# Fitting a helical minibinder to a Trichomonas vaginalis DNA polymerase

This site on the DNA-directed DNA polymerase of Trichomonas vaginalis poses a problem of mixed chemistry. Aliphatic and aromatic side chains lie among acids, bases and exposed loop backbone, so a binder has to cover the greasy patches while compensating the polar groups it takes out of water. We start from a minibinder of 65 residues with two helices. All structures and binding outcomes here come from computation rather than measurement.

Target sequence: MLSDNMKQKSKKKLIADFDTVSLYPSAIARLYTLEGIPKVLKDEMLSTEYLMRHLFDDDQKEPIGEKFMSGFFVLIKITEIGIPRHFHLIVCDPELNPELNVPRSSNTCCLMYVDHITLQDLIKYQGVKCEVLQGYYYDGNRDMRIRDEVKKLFELKLKV

Starting binder: MLSKEEMKEELLKALDRIMESKNKVFHEEFKEYSKENPDVDYDELLGIFDLQREKAEEAIEIVVQ

Predicted starting complex, target first:
């Protein structure tokens, strides 16, 4: 007889298998870390339009002072969910959303902390609209050492 | 020939080494930053730092599948 923990592992693996195909480019994009101390986003920077333009639009991005944005971490208020999905991109933390009475993993308009990759995924895969309330941005280098380790391991596997 | 679990363990070890070195630099840089920015919440910045580790771990699990 399978234990409850084994049933939970099987359920989590099944959910991950569904999400892996749709999120693989995003997982590769996360294979870096950001250098430097994050800086507070000023009021004029608190919108998805500003953040997406300054980080993901190579033709229109501008520096902030002397350096380009390399990433961000923001508190958002989700105001619209265009495509509800069964996978867990939206996380409704009860400590952050004490007035909501919904499960943590429900597709519900809520407050959520996200990094730049997660925000891009929410917009792209769930049609999310949100307000950016506060947060931090980075303007340091991207540290690619972990991505380099992945490439080395895949090259060794292919040589065999 | 590395198994999926051996690859995952090696990548998590590499991530641990990278994040340990960054943690030292983060604490040293924060001391100087906080003098100029007294409103900044250290626990929040540390949480953001830890979130980077968590996101990298998730990415490692996906790419070694």
């Amino acid at each position: 007889m399978l234990s409850d923990n084994m049933k939970q592992k099987s359920k989590k693996k099944l959910i991950a298998d569904f999400d892996t195909v749709s999120l693989y480019p995003s997982a590769i994009a996360r294979l870096y870390t950001l250098e430097g101390i994050p800086k507070v986003l000023k009021d004029e920077m608190l919108s998805t339009e500003y953040l997406m333009r300054h980080l993901f639009d190579d033709d229109q991005k501008e520096p902030i002072g002397e350096k380009f944005m390399s990433g961000f971490f923001v508190l958002i208020k989700i105001t619209e969910i265009g495509i509800p999905r069964h996978f867990h991109l939206i996380v409704c933390d009860p400590e952050l959303n004490p007035e909501l009475n919904v499960p943590r993993s429900s597709n519900t308009c809520c407050l959520m902390y996200v990094d730049h990759i997660t925000l891009q995924d929410l917009i792209k895969y769930q049609g999310v609209k949100c307000e950016v309330l506060q947060g931090y941005y980075y303007d340091g280098n991207r540290d690619m050492r972990i991505r380099d380790e992945v490439k080395k391991l895949f090259e060794l596997k292919l040589k065999v | 020939m590395l198994s999926k679990e051996e690859m995952k363990e090696e990548l998590l070890k590499a991530l641990d080494r990278i994040m340990e070195s960054k943690n030292k630099v983060f604490h040293e840089e924060f001391k100087e930053y906080s003098k100029e920015n007294p409103d900044v919440d250290y626990d929040e910045l540390l949480g953001i730092f830890d979130l980077q580790r968590e996101k990298a771990e998730e990415a490692i699990e996906i790419v070694v599948q």

In the starting model, the binder's first helix runs from the target's Leu153 and Phe154, past Arg145, to the loop around Ile37. Its second helix covers the target's Phe73, Tyr136 and Tyr138 and continues toward Ala27. Each round makes one substitution in the baseline, meaning the best binder design up to that point.

## Round 1: Arginine in place of Glu44

With arginine in place of Glu44, the variant is predicted to match the baseline. The glutamate, on the second helix, hydrogen-bonds to the target's Tyr136. Arginine still lies against that ring but bonds to the target's Tyr113 instead. This looks like an even exchange of tyrosine partners, and Glu44 stays.

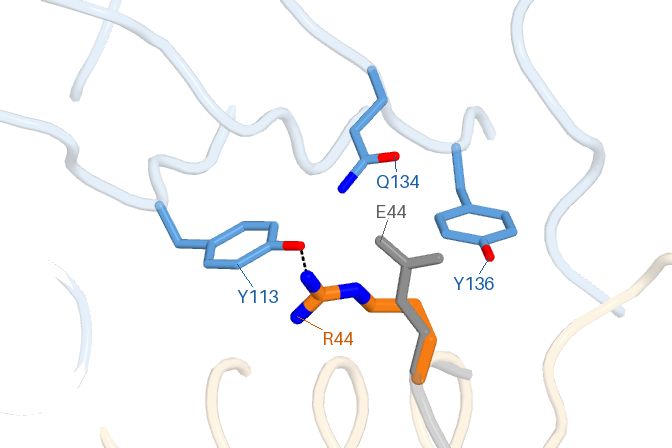
Arginine (orange) in place of Glu44 (gray), with the target's Tyr113, Gln134 and Tyr136 in blue. Here and below, any dashes link polar atoms that lie close in one sampled model; the text counts only contacts that most of the models share.

## Round 2: Arginine in place of Ala59

As long as it carries arginine in place of Ala59, the binder is expected to outbind the baseline by a wide margin. The alanine, late in the second helix, simply rests on the target's Ala27. Arginine forms a salt bridge with the target's Asp115, lies against Ile117 and hydrogen-bonds to Thr118. Its long aliphatic stem and charged tip seem well suited to a patch that mixes hydrocarbon with oxygen acceptors. Arg59 is carried forward.

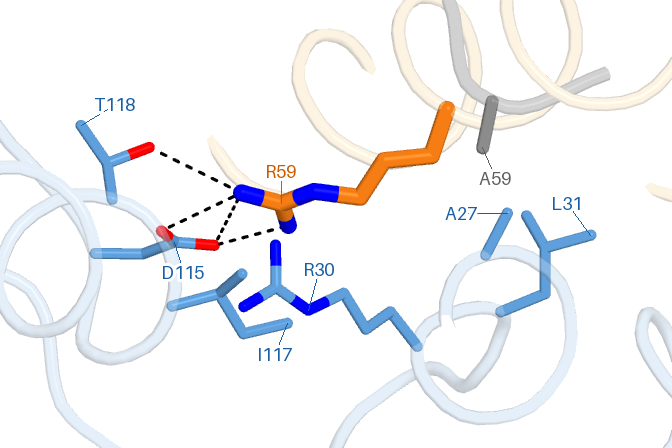
Arginine in place of Ala59, with the target's Ala27, Asp115, Ile117 and Thr118.

## Round 3: Glutamine in place of Glu29

With glutamine in place of Glu29, predicted affinity stays about level with the baseline. Both side chains lean from the first helix onto the target's Ile37. A nonpolar contact of this kind presumably depends on the shape they share more than on charge. The baseline keeps Glu29.

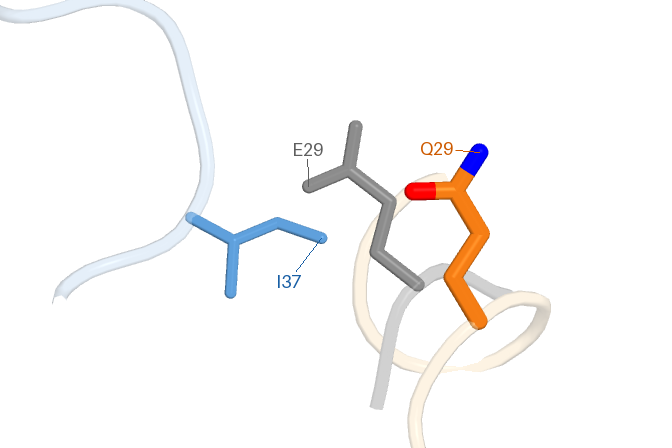
Glutamine in place of Glu29 beside the target's Ile37, with the old binder superposed on the new pose.

## Round 4: Aspartate in place of Leu15

Versus the baseline, the variant with aspartate in place of Leu15 is predicted to be the weaker binder. This first-helix leucine only grazes the target's Thr33 and Ile146, whereas aspartate sits against Ile146. The likely costs are a carboxylate pressed against hydrocarbon and the loss of a good helix former. Leu15 stays.

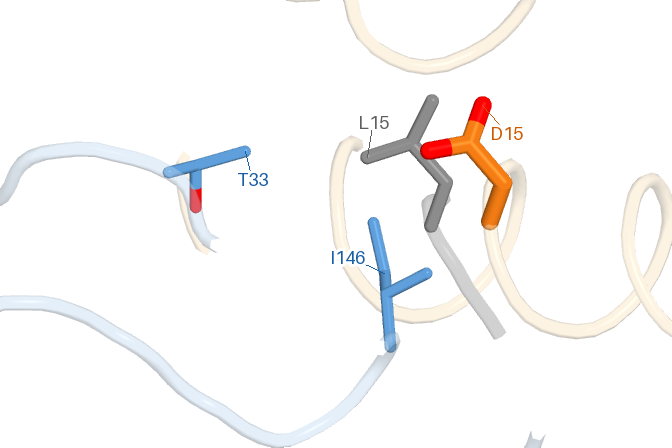
Aspartate in place of Leu15, with the target's Thr33 and Ile146.

## Round 5: Glutamate in place of Ser21

If glutamate goes in place of Ser21, the baseline is predicted to be outperformed. Serine makes no consistent contact with the target, while glutamate reaches from the first helix to form a salt bridge with the target's Arg145. Farther along, the binder's Phe26 meets the target's Pro38, and the binder's Tyr33 gains a hydrogen bond to the backbone of the target's Val40. The benefit could come from the charge pair, these distant adjustments or glutamate's greater helix propensity. Glu21 joins Arg59 in the baseline.

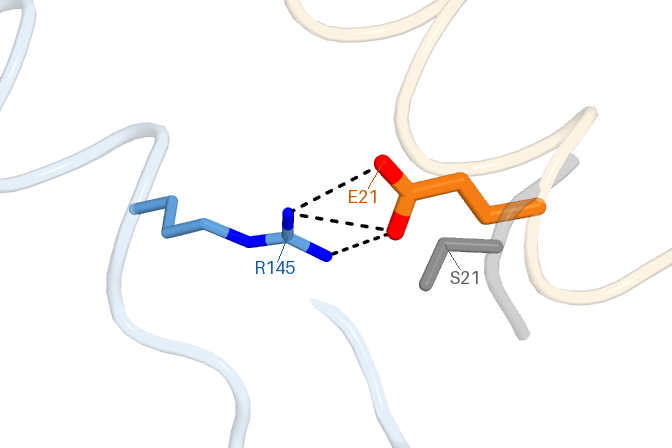
Glutamate in place of Ser21, with the target's Arg145.

## Round 6: Asparagine in place of Arg59

Carrying asparagine in place of Arg59, the binder is expected to fall far short of the baseline. Asparagine touches the target's Leu31 but gives up the interactions with Asp115, Ile117 and Thr118. Taken with the alanine result, this suggests that the position needs reach, positive charge or both, and that polarity alone is insufficient. Arg59 is retained.

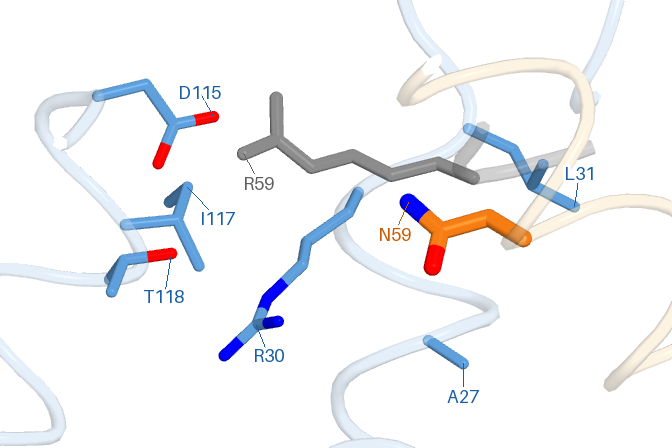
Asparagine in place of Arg59, with the target's Leu31, Asp115, Ile117 and Thr118.

## Round 7: Valine in place of Ile48

Computed affinity with valine in place of Ile48 remains close to the baseline. From the second helix, isoleucine nestles among the target's Pro38, Phe73, Tyr113 and Tyr136. Valine, a carbon smaller, loses Tyr113 but keeps the rest, so either branched hydrophobe apparently covers enough of this cluster of rings. Ile48 stays.

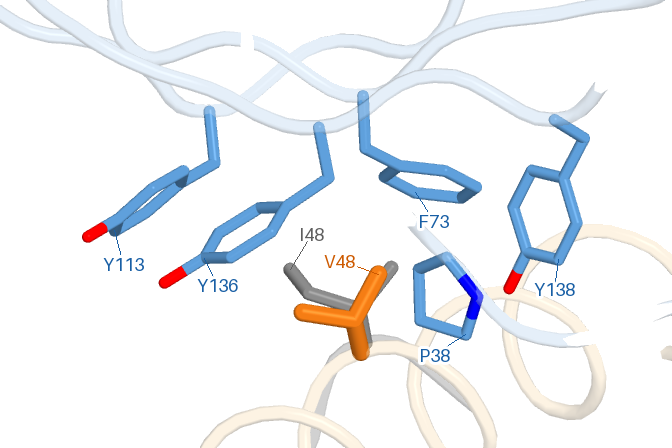
Valine in place of Ile48, with the target's Pro38, Phe73, Tyr113, Tyr136 and Tyr138.

## Round 8: Tyrosine in place of Met19

Against the baseline, the variant with tyrosine in place of Met19 is modelled as the weaker binder. Either residue contacts the target's Thr33 from the first helix, so the local contacts do not explain the result. Elsewhere the binder's Phe26 leaves the target's Pro38, and the binder's Ile48 trades the target's Tyr113 for Tyr138. Perhaps the rigid ring shifts how the helices sit. Met19 is kept.

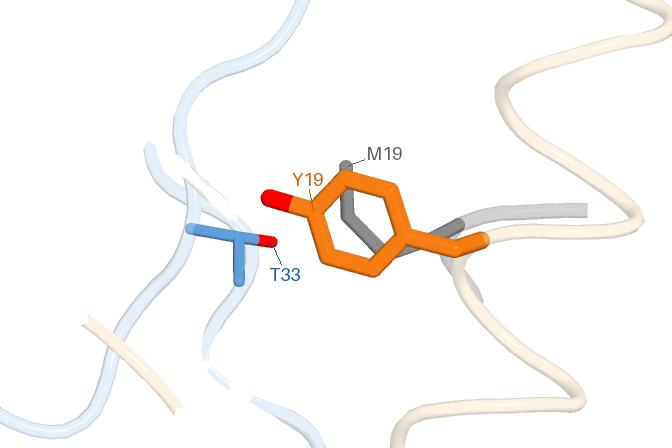
Tyrosine in place of Met19, with the target's Thr33.

## Round 9: Arginine in place of Lys55

Put arginine in place of Lys55, and the prediction is that the baseline will be matched. Both side chains extend from the second helix and only brush the target's Phe73, Tyr113 and Asp115, and no other contact changes. One loosely engaged cation seems as good as another here, and Lys55 remains.

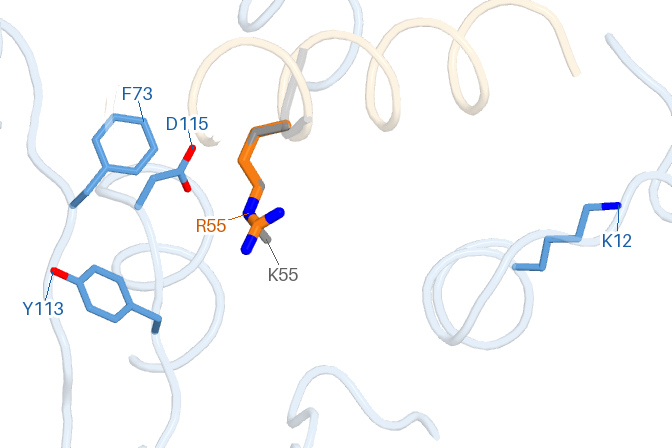
Arginine in place of Lys55, with the target's Lys12, Phe73, Tyr113 and Asp115.

## Round 10: Tyrosine in place of Lys22

With tyrosine in place of Lys22, the binder is expected to outbind the baseline. This first-helix lysine hydrogen-bonds to the target's Thr33 and forms a salt bridge with Asp143, but also brings its positive charge near the target's Arg145. Tyrosine hydrogen-bonds to both Thr33 and Asp143 and lies along the target loop from Thr33 through Leu34 to Glu35. Broader packing and relief of the repulsion plausibly outweigh the lost salt bridge. Tyr22 is carried forward with Glu21 and Arg59.

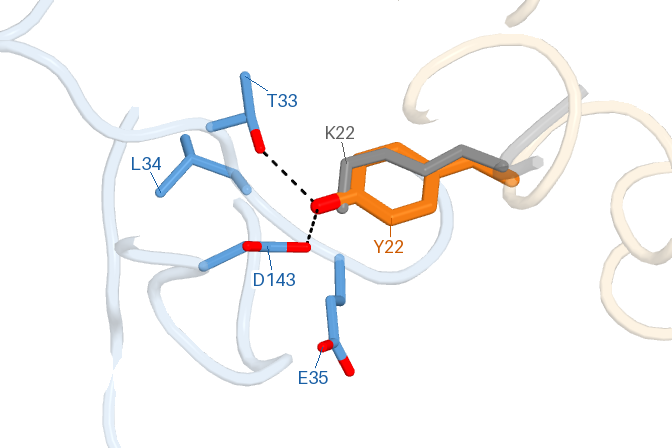
Tyrosine in place of Lys22, with the target's Thr33, Leu34, Glu35 and Asp143.

## Round 11: Serine in place of Leu15

Predicted affinity sinks below the baseline with serine in place of Leu15. Like leucine, serine makes only glancing contact with the target's Ile146, yet distant interactions are lost, including the hydrogen bond from the binder's Gln52 to the target's Tyr138. Since neutral serine and charged aspartate both fare poorly, leucine may serve mainly to support the binder's own helical structure. Leu15 stays.

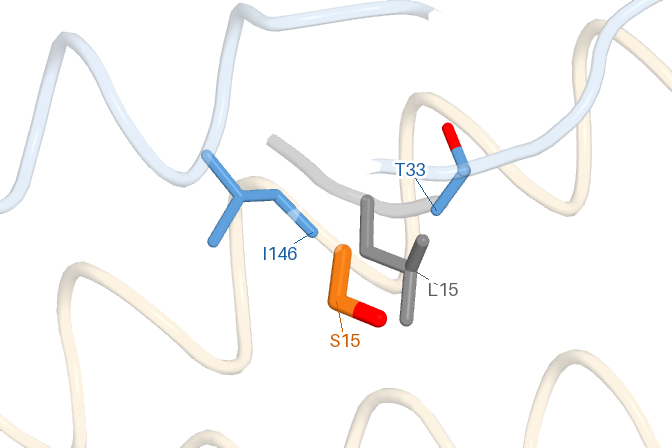
Serine in place of Leu15, with the target's Thr33 and Ile146.

## Round 12: Valine in place of Tyr33

Compared with the baseline, the variant with valine in place of Tyr33 is predicted to bind more weakly. Near the end of the first helix, tyrosine lies against the target's Ile37 and Lys39 and hydrogen-bonds to the backbone of the target's Val40. Valine maintains none of this, most likely because it is too short to reach the loop. Tyr33 is retained.

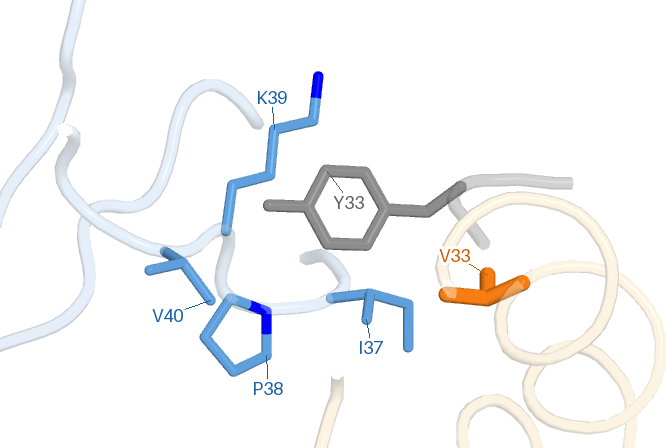
Valine in place of Tyr33, with the target's Ile37, Pro38, Lys39 and Val40.

## Round 13: Lysine in place of Glu21

If lysine goes in place of Glu21, the variant is expected to equal the baseline. The salt bridge with the target's Arg145 gives way to neighbouring positive charges, so the contacts alone would suggest a penalty. Its absence argues that the gain in round 5 does not depend on the salt bridge. Glutamate and lysine are both longer than serine and better helix formers, which may be what matters. Glu21 stays.

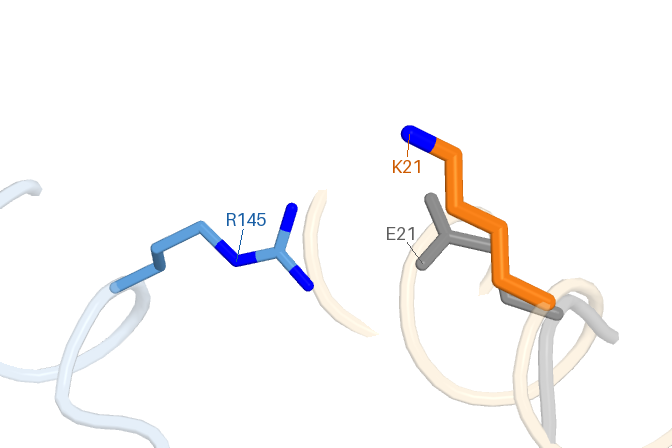
Lysine in place of Glu21, with the target's Arg145.

## Round 14: Arginine in place of Gln52

As long as it has arginine in place of Gln52, the binder is predicted to underperform the baseline. From the middle of the second helix, glutamine hydrogen-bonds to the target's Leu34 backbone and to Tyr138. Arginine bonds to the target backbone at Leu34 and Gly36 and merely rests against Tyr138, while the binder's Ile48 loses the target's Phe73 and Tyr113. The larger, charged group may disturb the packing next door. Gln52 is kept.

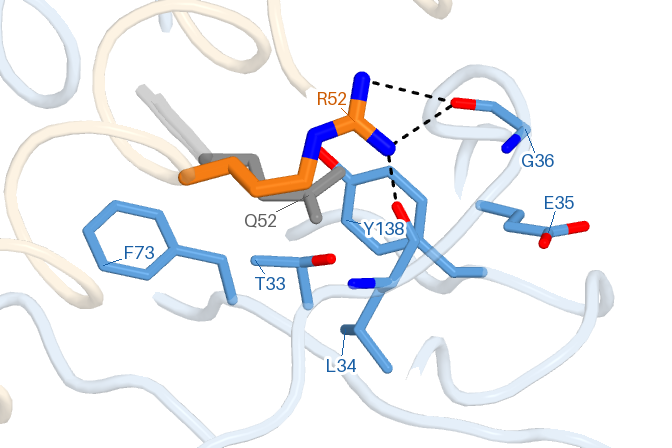
Arginine in place of Gln52, with the target's Leu34, Gly36, Phe73 and Tyr138.

## Round 15: Arginine in place of Tyr33

Modelled affinity drops below the baseline with arginine in place of Tyr33. Arginine finds no lasting partner on the target, giving up tyrosine's hold on the target's Ile37, Lys39 and Val40. Length alone therefore seems insufficient: both arginine and valine lack a flat ring that presents a hydroxyl to the loop backbone. Tyr33 remains.

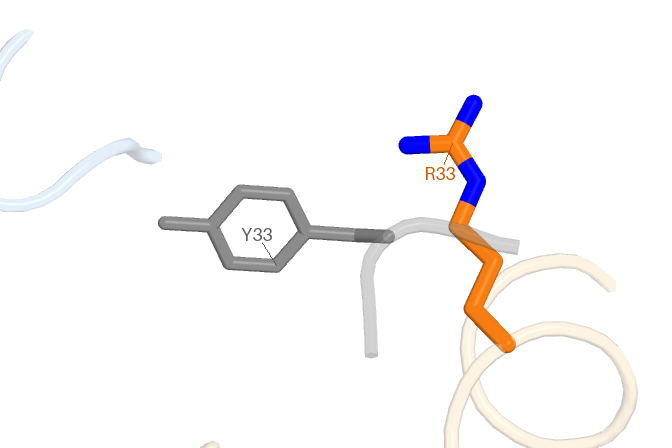
Arginine in place of Tyr33, with the old binder superposed on the new pose and no target residue near enough to draw.

## Round 16: Arginine in place of Val40

Versus the baseline, the variant with arginine in place of the binder's Val40 is computed to be the weaker binder. This residue lies in the loop between the helices, and either side chain touches the target's own Val40. With arginine, however, the binder's Tyr33 loses its backbone hydrogen bond and its contact with the target's Lys39, so the harm may be indirect. The valine stays.

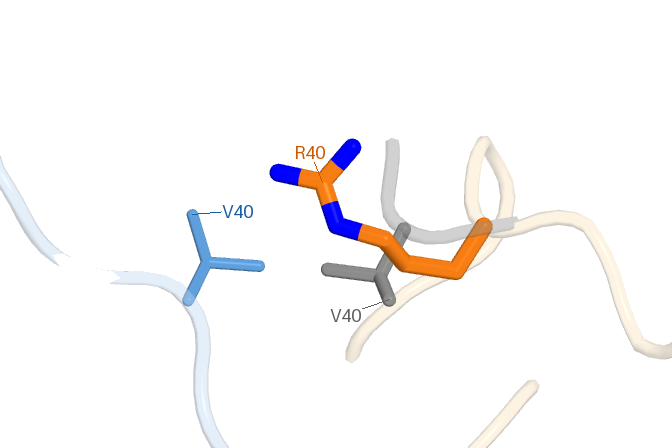
Arginine in place of the binder's Val40, with the target's Val40.

## Round 17: Asparagine in place of Gln52

With asparagine in place of Gln52, the baseline is predicted to be matched. The shorter amide keeps the hydrogen bond to the target's Leu34 backbone and the contact with Phe73, but no longer bonds to Tyr138. That bond thus appears dispensable, which points to bulk or charge as arginine's problem at this position. Gln52 is retained.

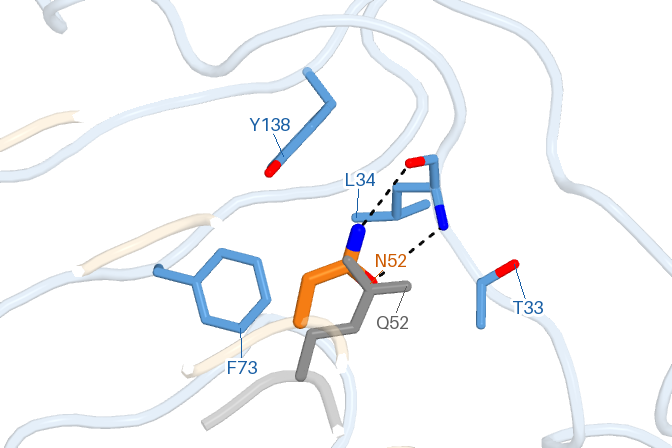
Asparagine in place of Gln52, with the target's Thr33, Leu34, Phe73 and Tyr138.

## The resulting design

The best design overall has glutamate in place of Ser21, tyrosine in place of Lys22 and arginine in place of Ala59. It is predicted to bind far better than the starting design, and its interface is modelled with confidence.

Final binder: MLSKEEMKEELLKALDRIMEEYNKVFHEEFKEYSKENPDVDYDELLGIFDLQREKAEERIEIVVQ

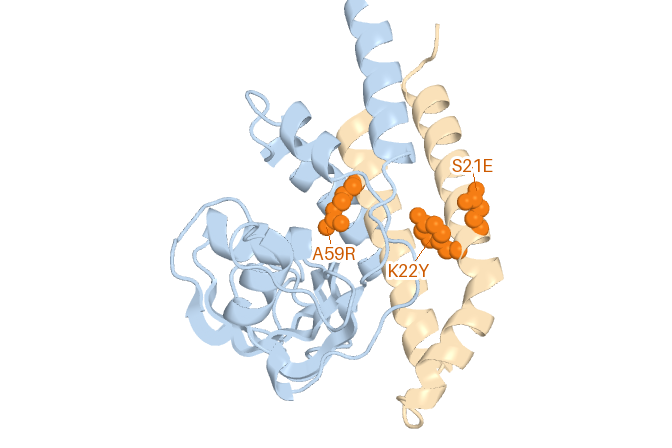
The whole final complex, with the target in pale blue, the binder in pale orange and the substituted side chains as orange spheres.

## What this target wants from a binder

The predictions most strongly favor arginine at binder position 59, where a long cation can reach the target's Asp115 and Thr118. They also favor tyrosines at binder positions 22 and 33, each combining ring packing with hydrogen bonding along the target loop from Thr33 to Val40. On the second helix, a branched hydrophobe at 48 suits the target's aromatic cluster, and either amide at 52 satisfies the target's Leu34 backbone. Binder position 21 accepts glutamate or lysine, with serine less favored, while 29, 44 and 55 tolerate the alternatives tried.

The predictions disfavor short side chains at binder position 59, valine or arginine at 33, and arginine at 40 or 52. They also argue for keeping leucine at 15 over small polar residues, and methionine at 19 over tyrosine, even though both sit at the margin of the interface.